Student: The target is a putative PIN family toxin from a Treponema toxin-antitoxin system, with this sequence: MKIFAVIDTNVLVSALIKSNEDSATVKILLEVFNKTIIPVYSKEIIAEYSEVLSRNKFKKKFTPEAKKLLIKAIIDNGKELSGIETEEKPSDPDDVIFYEVTMDSRQTDETFLVTGNIKDFPIKPFVVQPEEMMRIIEERRKR

The starting design is a 76-residue minibinder: MEEFREEFEEIFEGMLAALERARREGRASPEGIRAITEEYEYALAKAYYRLFVQGSEEEFDELAAIFEERVRRINQ

In silico complex, binder last:
């Protein structure tokens, strides 16, 4: 089973701050490493990941080398797209690229946008919170 | 502690063995080397994240430094 997903930066940050396997954001990142989730991104999204991770100090000292390795793993095992213009847009300009890359990917593949703030995006069944993404994955594994 | 250490060591040793095998078999082109290192770098990222999430503070403090030093050497 493979699921394409655009991962909101805050989901990635949450997964790196939390140390609890029961956290949905931690489970999301583990599914990326297990190749169940294929991350979809753009150059702008990768730049945002890199910038945010460089600014934050993490309690477990997730080091610059480890951060670079994580970003490299996403790039090398994911799908790069540029995004497409959409009529419906998130209210926050900073969220537009995540939605546009999701819509670009959905032209060819079932793709979810995983975000903790679904209200910041157009209401769509493919815009899901981390908990719902994990419920979908778990349900499909039972089939 | 030993489980995480063994995993890191197996990954690093596996990568070095794969690179040596590729060299012996004439498959050490830039593309061949990159394909090998990318596979093992992915395994290392996964192992490191598992340590980060599941390891005790003592396990993390000890093994993260070893991991970082070895990753740094791969990039040299």
């Amino acid at each position: 089973m493979k699921i394409f997903a655009v991962i909101d930066t805050n989901v990635l940050v949450s997964a790196l701050i939390k140390s609890n396997e029961d956290s949905a954001t931690v489970k999301i990142l583990l599914e990326v490493f297990n190749k169940t989730i294929i991350p979809v991104y753009s150059k702008e999204i990768i730049a945002e990941y890199s910038e945010v991770l460089s600014r934050n100090k993490f309690k477990k000292k997730f080091t610059p080398e480890a951060k670079k390795l994580l970003i490299k793993a996403i790039i090398d095992n994911g799908k790069e797209l540029s995004g497409i213009e959409t009529e419906e847009k998130p209210s926050d300009p900073d969220d537009v690229i995540f939605y546009e890359v999701t819509m670009d990917s959905r032209q060819t593949d079932e793709t979810f946008l995983v975000t903790g703030n679904i209200k910041d995006f157009p209401i769509k069944p493919f815009v899901v919170q981390p908990e719902e993404m994990m419920r979908i994955i778990e349900e499909r594994r039972k089939r | 502690m030993e489980e995480f250490r063994e995993e890191f060591e197996e990954i690093f040793e596996g990568m070095l063995a794969a690179l040596e095998r590729a060299r012996r078999e004439g498959r050490a082109s830039p593309e061949g080397i990159r394909a090998i290192t990318e596979e093992y770098e992915y395994a290392l990222a996964k192992a490191y994240y598992r340590l980060f999430v599941q390891g005790s503070e003592e396990e993390f403090d000890e093994l993260a430094a070893i991991f970082e030093e070895r990753v740094r050497r791969i990039n040299q």

Where do they meet?

Tutor: The structures and outcomes we discuss are computed predictions, plausible but not checked by experiment. The site is a mostly helical, hydrophobic patch including target L16, V26, L30, F33, F62 and L69, edged by polar residues such as E21, K35, T63, E65 and D76. The binder's second helix lays Y42, A45, Y48, Y49 and F52 across it, while its third helix meets the stretch from target K60 to L69.

Student: What does V53L do in the first round?

Tutor: It is predicted to be advantageous. Near the end of the second helix, valine touches target E21 and V26. Leucine keeps V26 and trades E21 for S19, so its extra length may suit this edge, though contacts elsewhere also shift. The mutation is carried forward.

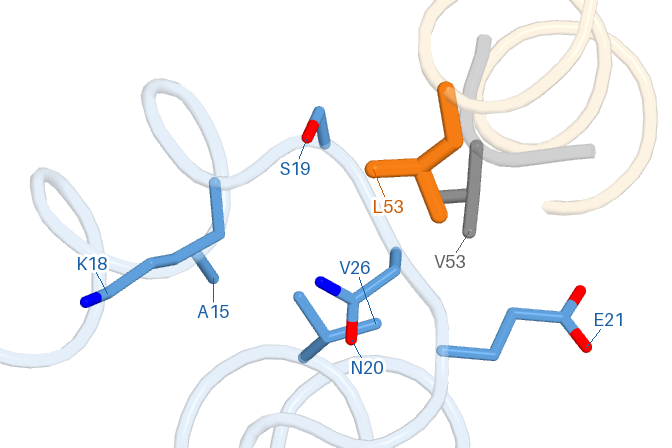
V53L near target S19, E21 and V26, with the old side chain gray, the new one orange and target residues blue. Each close-up shows one of several predicted models, with close polar atoms joined by dashes; a bond that most other predictions lack is treated as absent in the text.

Student: And Q54G next door?

Tutor: That should be tolerated, with no clear change. Glutamine only grazes target E21, so probably little is lost when glycine makes no lasting contact. The best design so far keeps Q54.

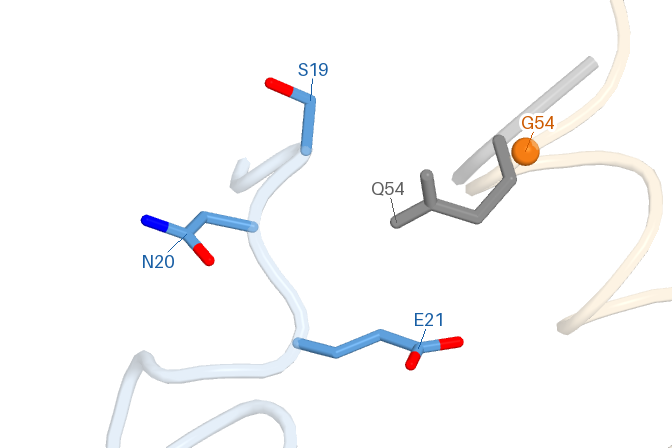
Q54G beside target S19, N20 and E21.

Student: What about G55E?

Tutor: The prediction is that it is damaging. Both residues hydrogen-bond to target K60 through the backbone, so the contacts don't explain it. This binder loop may need glycine's flexibility.

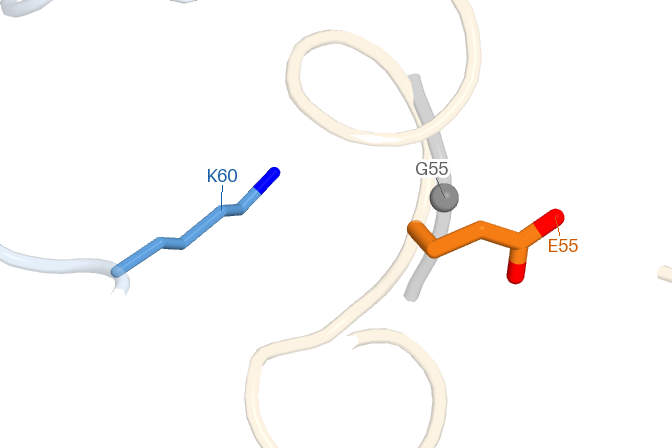
G55E beside target K60.

Student: How does Y42R/L51I fare?

Tutor: It is predicted to be severely damaging. Binder Y42 rests against target V32, F33, K35, A73 and N77, whereas L51 just brushes target K60. The variant cannot be placed reliably. A charge on that partly hydrophobic surface may be responsible, but neither mutation is isolated.

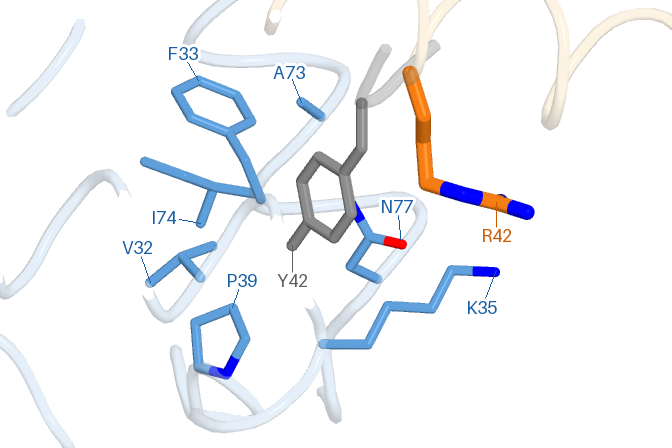
Y42R among target V32, F33, K35, A73 and N77.

Student: And Y48F/F67L/R72Q?

Tutor: Severely damaging too, by prediction. Beforehand, binder Y48 lies against target F62 and A66, while on the third helix F67 meets target L69 and R72 skims target E65. A hydroxyl, a ring and a charge vanish together, and with the new pose uncertain, the blame can't be divided.

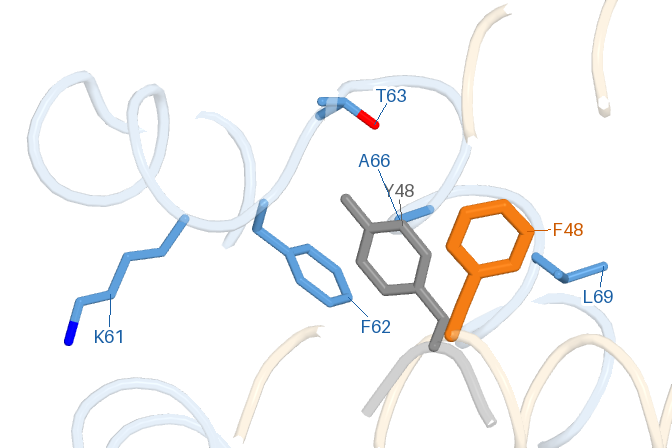
Y48F near target F62, T63 and A66.

Student: What happens with E38H alone?

Tutor: It is expected to be damaging. Binder E38, on the second helix, touches the similarly charged target D76, so removing its charge might seem helpful. Yet histidine leaves the pose in doubt, and the contacts offer no explanation.

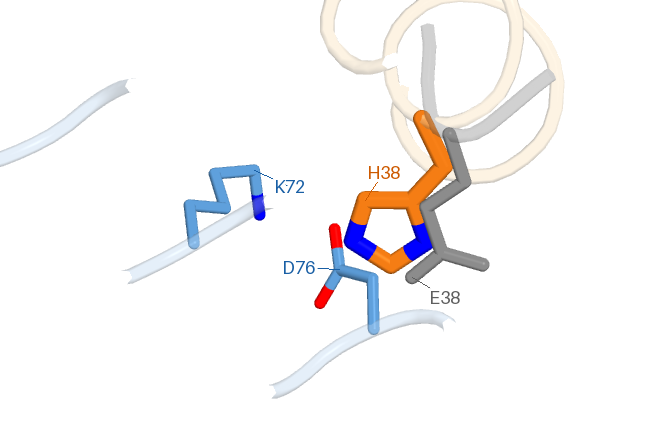
E38H near target K72 and D76.

Student: What of L51P/Q54L/F60L?

Tutor: This round is predicted to be damaging. Binder L51 and Q54 hardly reach the target, but F60, on the third helix, leans on target K60 and K61. No dependable pose emerges. Proline may disrupt the second helix, or the lost ring may matter.

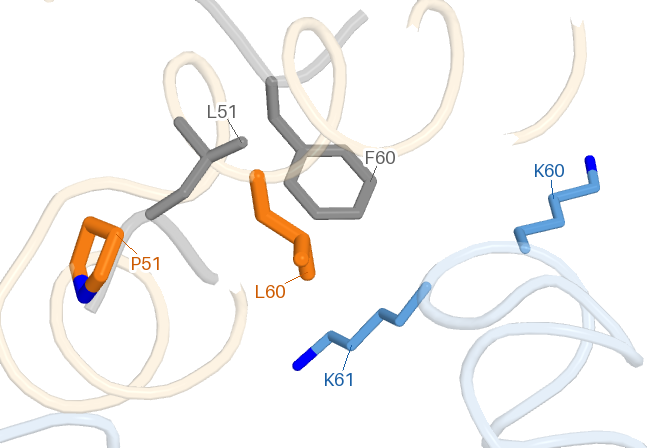
F60L and L51P near target K60 and K61.

Student: And E38Q/Y48F/L51Y?

Tutor: The combination comes out as damaging. It neutralizes the acid beside target D76, strips the hydroxyl from the ring on target F62 and A66, and adds bulk near target K60. The new contacts are too uncertain to single out a cause.

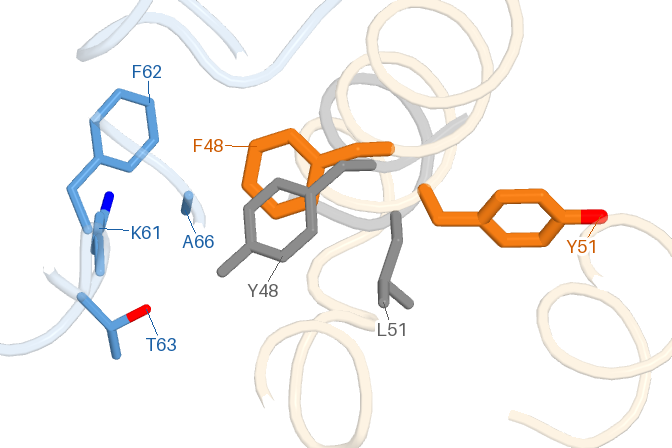
Y48F and L51Y near target K61, F62, T63 and A66.

Student: How about E38D/R72S?

Tutor: It too is predicted to be damaging. Aspartate shortens the side chain facing target D76 but stays negative, and serine removes a positive charge near target E65. Either could matter, and the binder's placement is unclear.

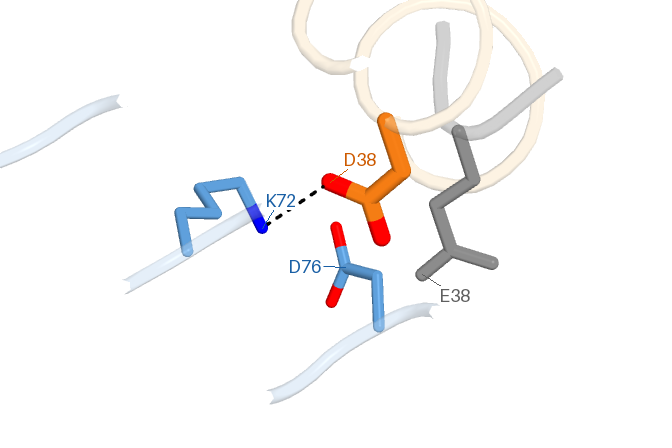
E38D near target K72 and D76.

Student: What does Y42D/K46S/R50E do?

Tutor: It is predicted to be highly damaging. Binder Y42 and K46 both cover target F33, and K46 hydrogen-bonds to target N34, while R50 has no stable partner. The variant has no trustworthy pose, but short polar replacements plausibly leave that target ring uncovered.

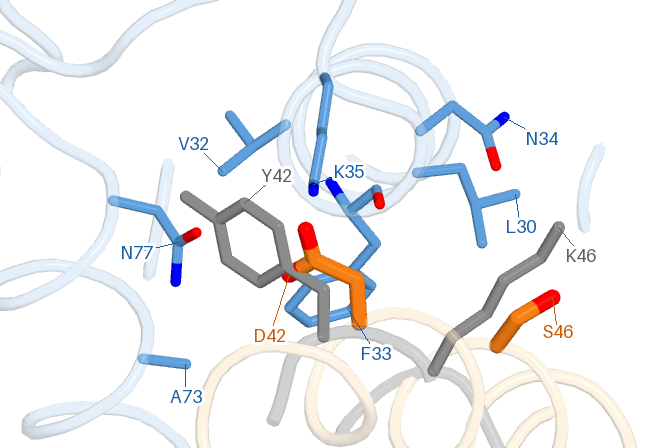
Y42D and K46S, laid onto the earlier design's pose, near target F33, N34 and K35.

Student: And Y49V/Q54S?

Tutor: Again the prediction is severely damaging. Binder Y49 nestles among target A15, L16, V26, L29, L30 and F33 and hydrogen-bonds to the backbone of A15. Valine has neither the reach nor the hydroxyl. The new pose is unreliable, but since Q54G is tolerated, Y49V is the likelier cause.

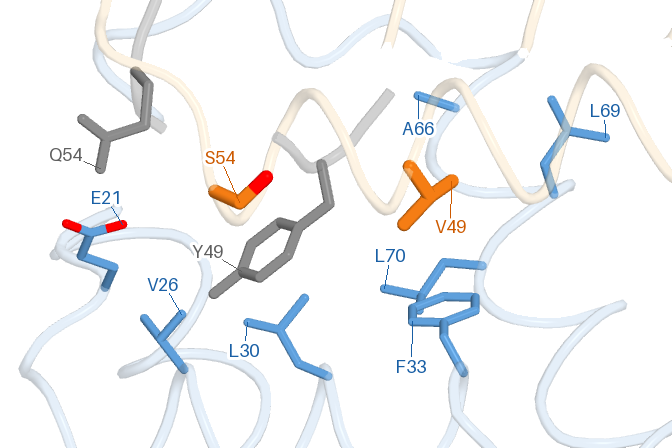
Y49V and Q54S with target E21, V26, L30 and F33.

Student: What about E68M, on the third helix?

Tutor: That is predicted to be damaging. Glutamate hydrogen-bonds to target T63 and touches E65, whereas methionine merely grazes target L69. The pose shifts, and binder Y42 gains hydrogen bonds to the target backbone, apparently without making up for the lost polar anchor.

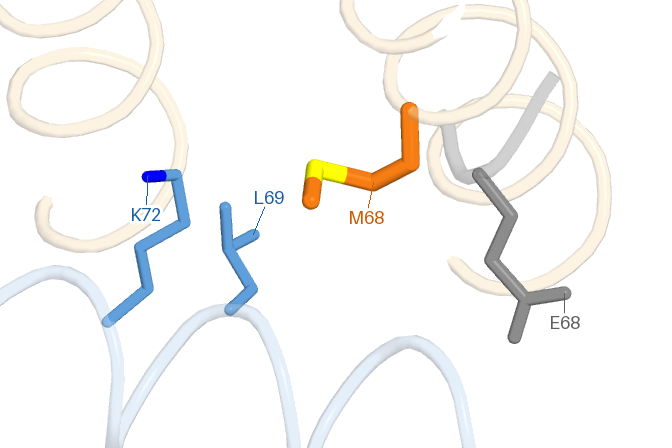
E68M near target L69 and K72, with the old binder laid onto the new pose.

Student: And E38Q/R50Y/Q54I?

Tutor: Expect it to be damaging. Of the original residues, only binder E38, against target D76, makes much contact. Without a credible new pose, the cause stays open. The best design so far still carries only V53L.

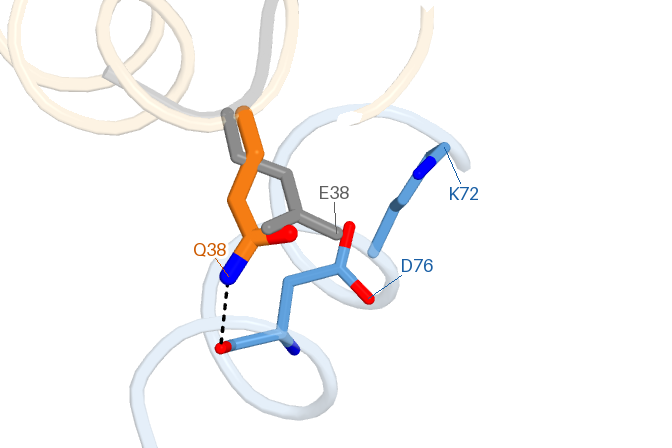
E38Q near target K72 and D76.

Student: How does Y42I/E68D fare?

Tutor: This pair is predicted to be advantageous. Isoleucine gives up target V32 and A73 but keeps F33, K35 and N77. Aspartate retains the hydrogen bond to target T63 despite sitting near the negative E65, which binder V71 now touches. Unlike earlier replacements here, these preserve hydrophobic and acidic character respectively, which may be why they fit. Neither earns sole credit, and both are kept.

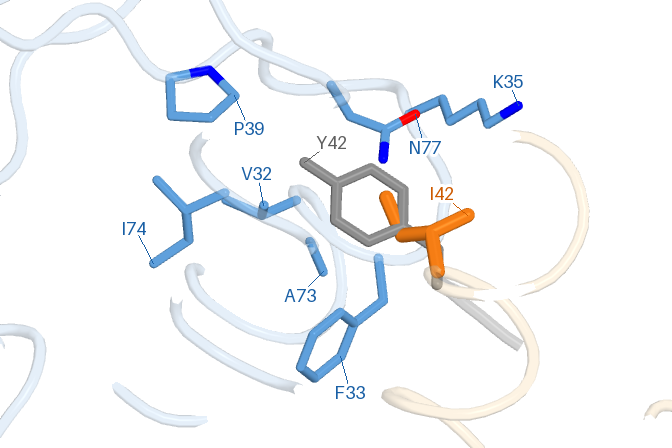
Y42I among target V32, F33, K35 and N77.

Student: What about E38F/Y48F on that background?

Tutor: It is predicted to be strongly damaging. Binder F38 still touches target D76. But Y48, which by now hydrogen-bonds to target T63 and rests on A66 and L69, loses all steady contact as phenylalanine. Binder R72 also loses its salt bridge to target E65, though E39 gains one to target K35. The missing hydroxyl is a reasonable suspect, but is not tested alone.

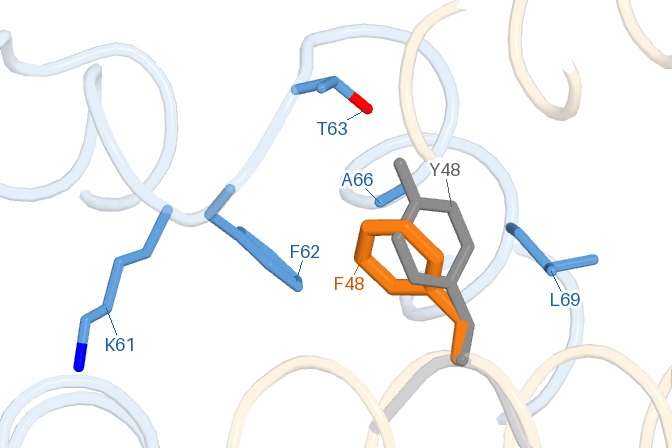
Y48F near target T63, A66 and L69.

Student: And A45I/Q54R/N75M?

Tutor: Together they are predicted to be advantageous. Isoleucine keeps alanine's contacts with target F33 and L69 and also reaches L70. Arginine turns a hydrogen bond with target E21 into a salt bridge. On the third helix, asparagine only skims target K68 and K72, whereas methionine settles on L69. Fuller hydrophobic coverage and charge pairing may both help, and all three join the best design so far.

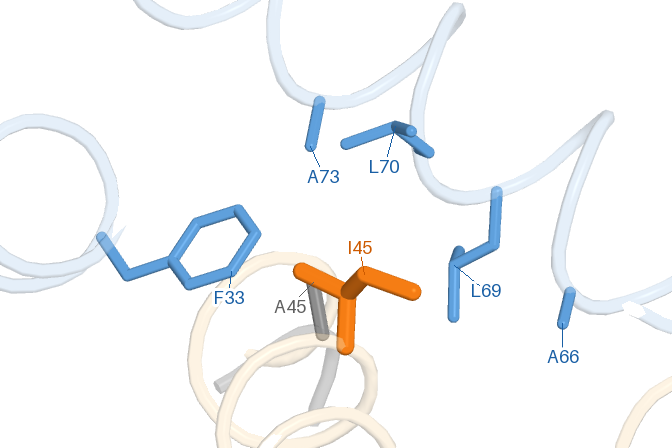
A45I among target F33, L69 and L70.

Student: What does E38R/A64S do?

Tutor: It is predicted to be advantageous. Binder E38 at this point forms a salt bridge with target K72 but sits near the negative D76. Arginine gives up that bridge, lies against D76 and makes a backbone hydrogen bond to target N77. Binder position 64 just brushes target T63 either way, and Y48 switches its hydrogen bond from the backbone of target K61 to T63. Since E38H is damaging, simply removing the acid seems insufficient. Arginine's length and charge may matter, though serine could contribute. Both are kept.

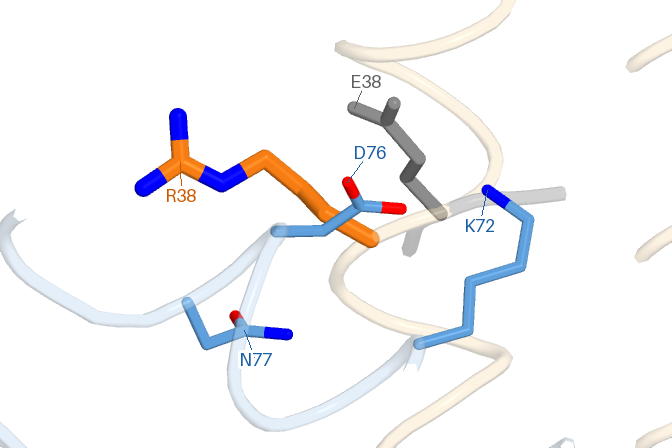
E38R near target K72, D76 and N77.

Student: Which design is best overall?

Tutor: The one carrying E38R/Y42I/A45I/V53L/Q54R/A64S/E68D/N75M, predicted to be far better than the start, with a confidently modelled interface: MEEFREEFEEIFEGMLAALERARREGRASPEGIRAITREYEIALIKAYYRLFLRGSEEEFDELSAIFDERVRRIMQ

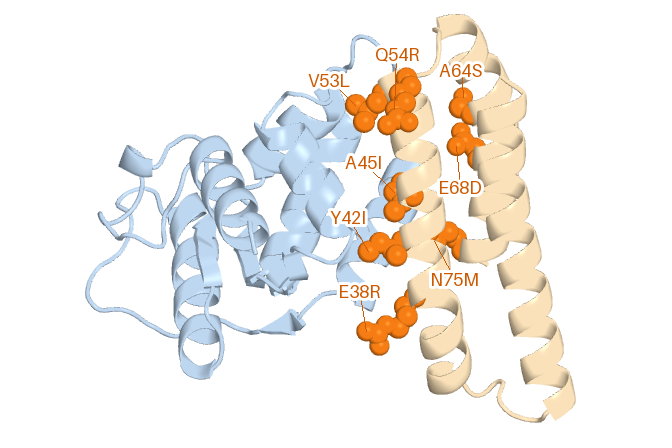
The final complex, with the target pale blue, the binder pale orange and side chains that differ from the start as orange spheres.

Student: So what does this target want from a binder?

Tutor: The predictions favor a hydrophobic face on the second helix, with I42 and I45 around target F33, Y49 and F52 against target L16, and L53 on target V26. M75 adds cover for target L69. Around that core they favor hydrogen bonds from binder Y48 and an acid at 68 to target T63, and arginines at 38, 54 and 72 facing target D76, E21 and E65.

They argue against E38H, G55E and E68M. Less certainly, because those mutations come in groups, they also discourage a charge at binder position 42, phenylalanine at 48, a small residue at 49 and proline within the second helix.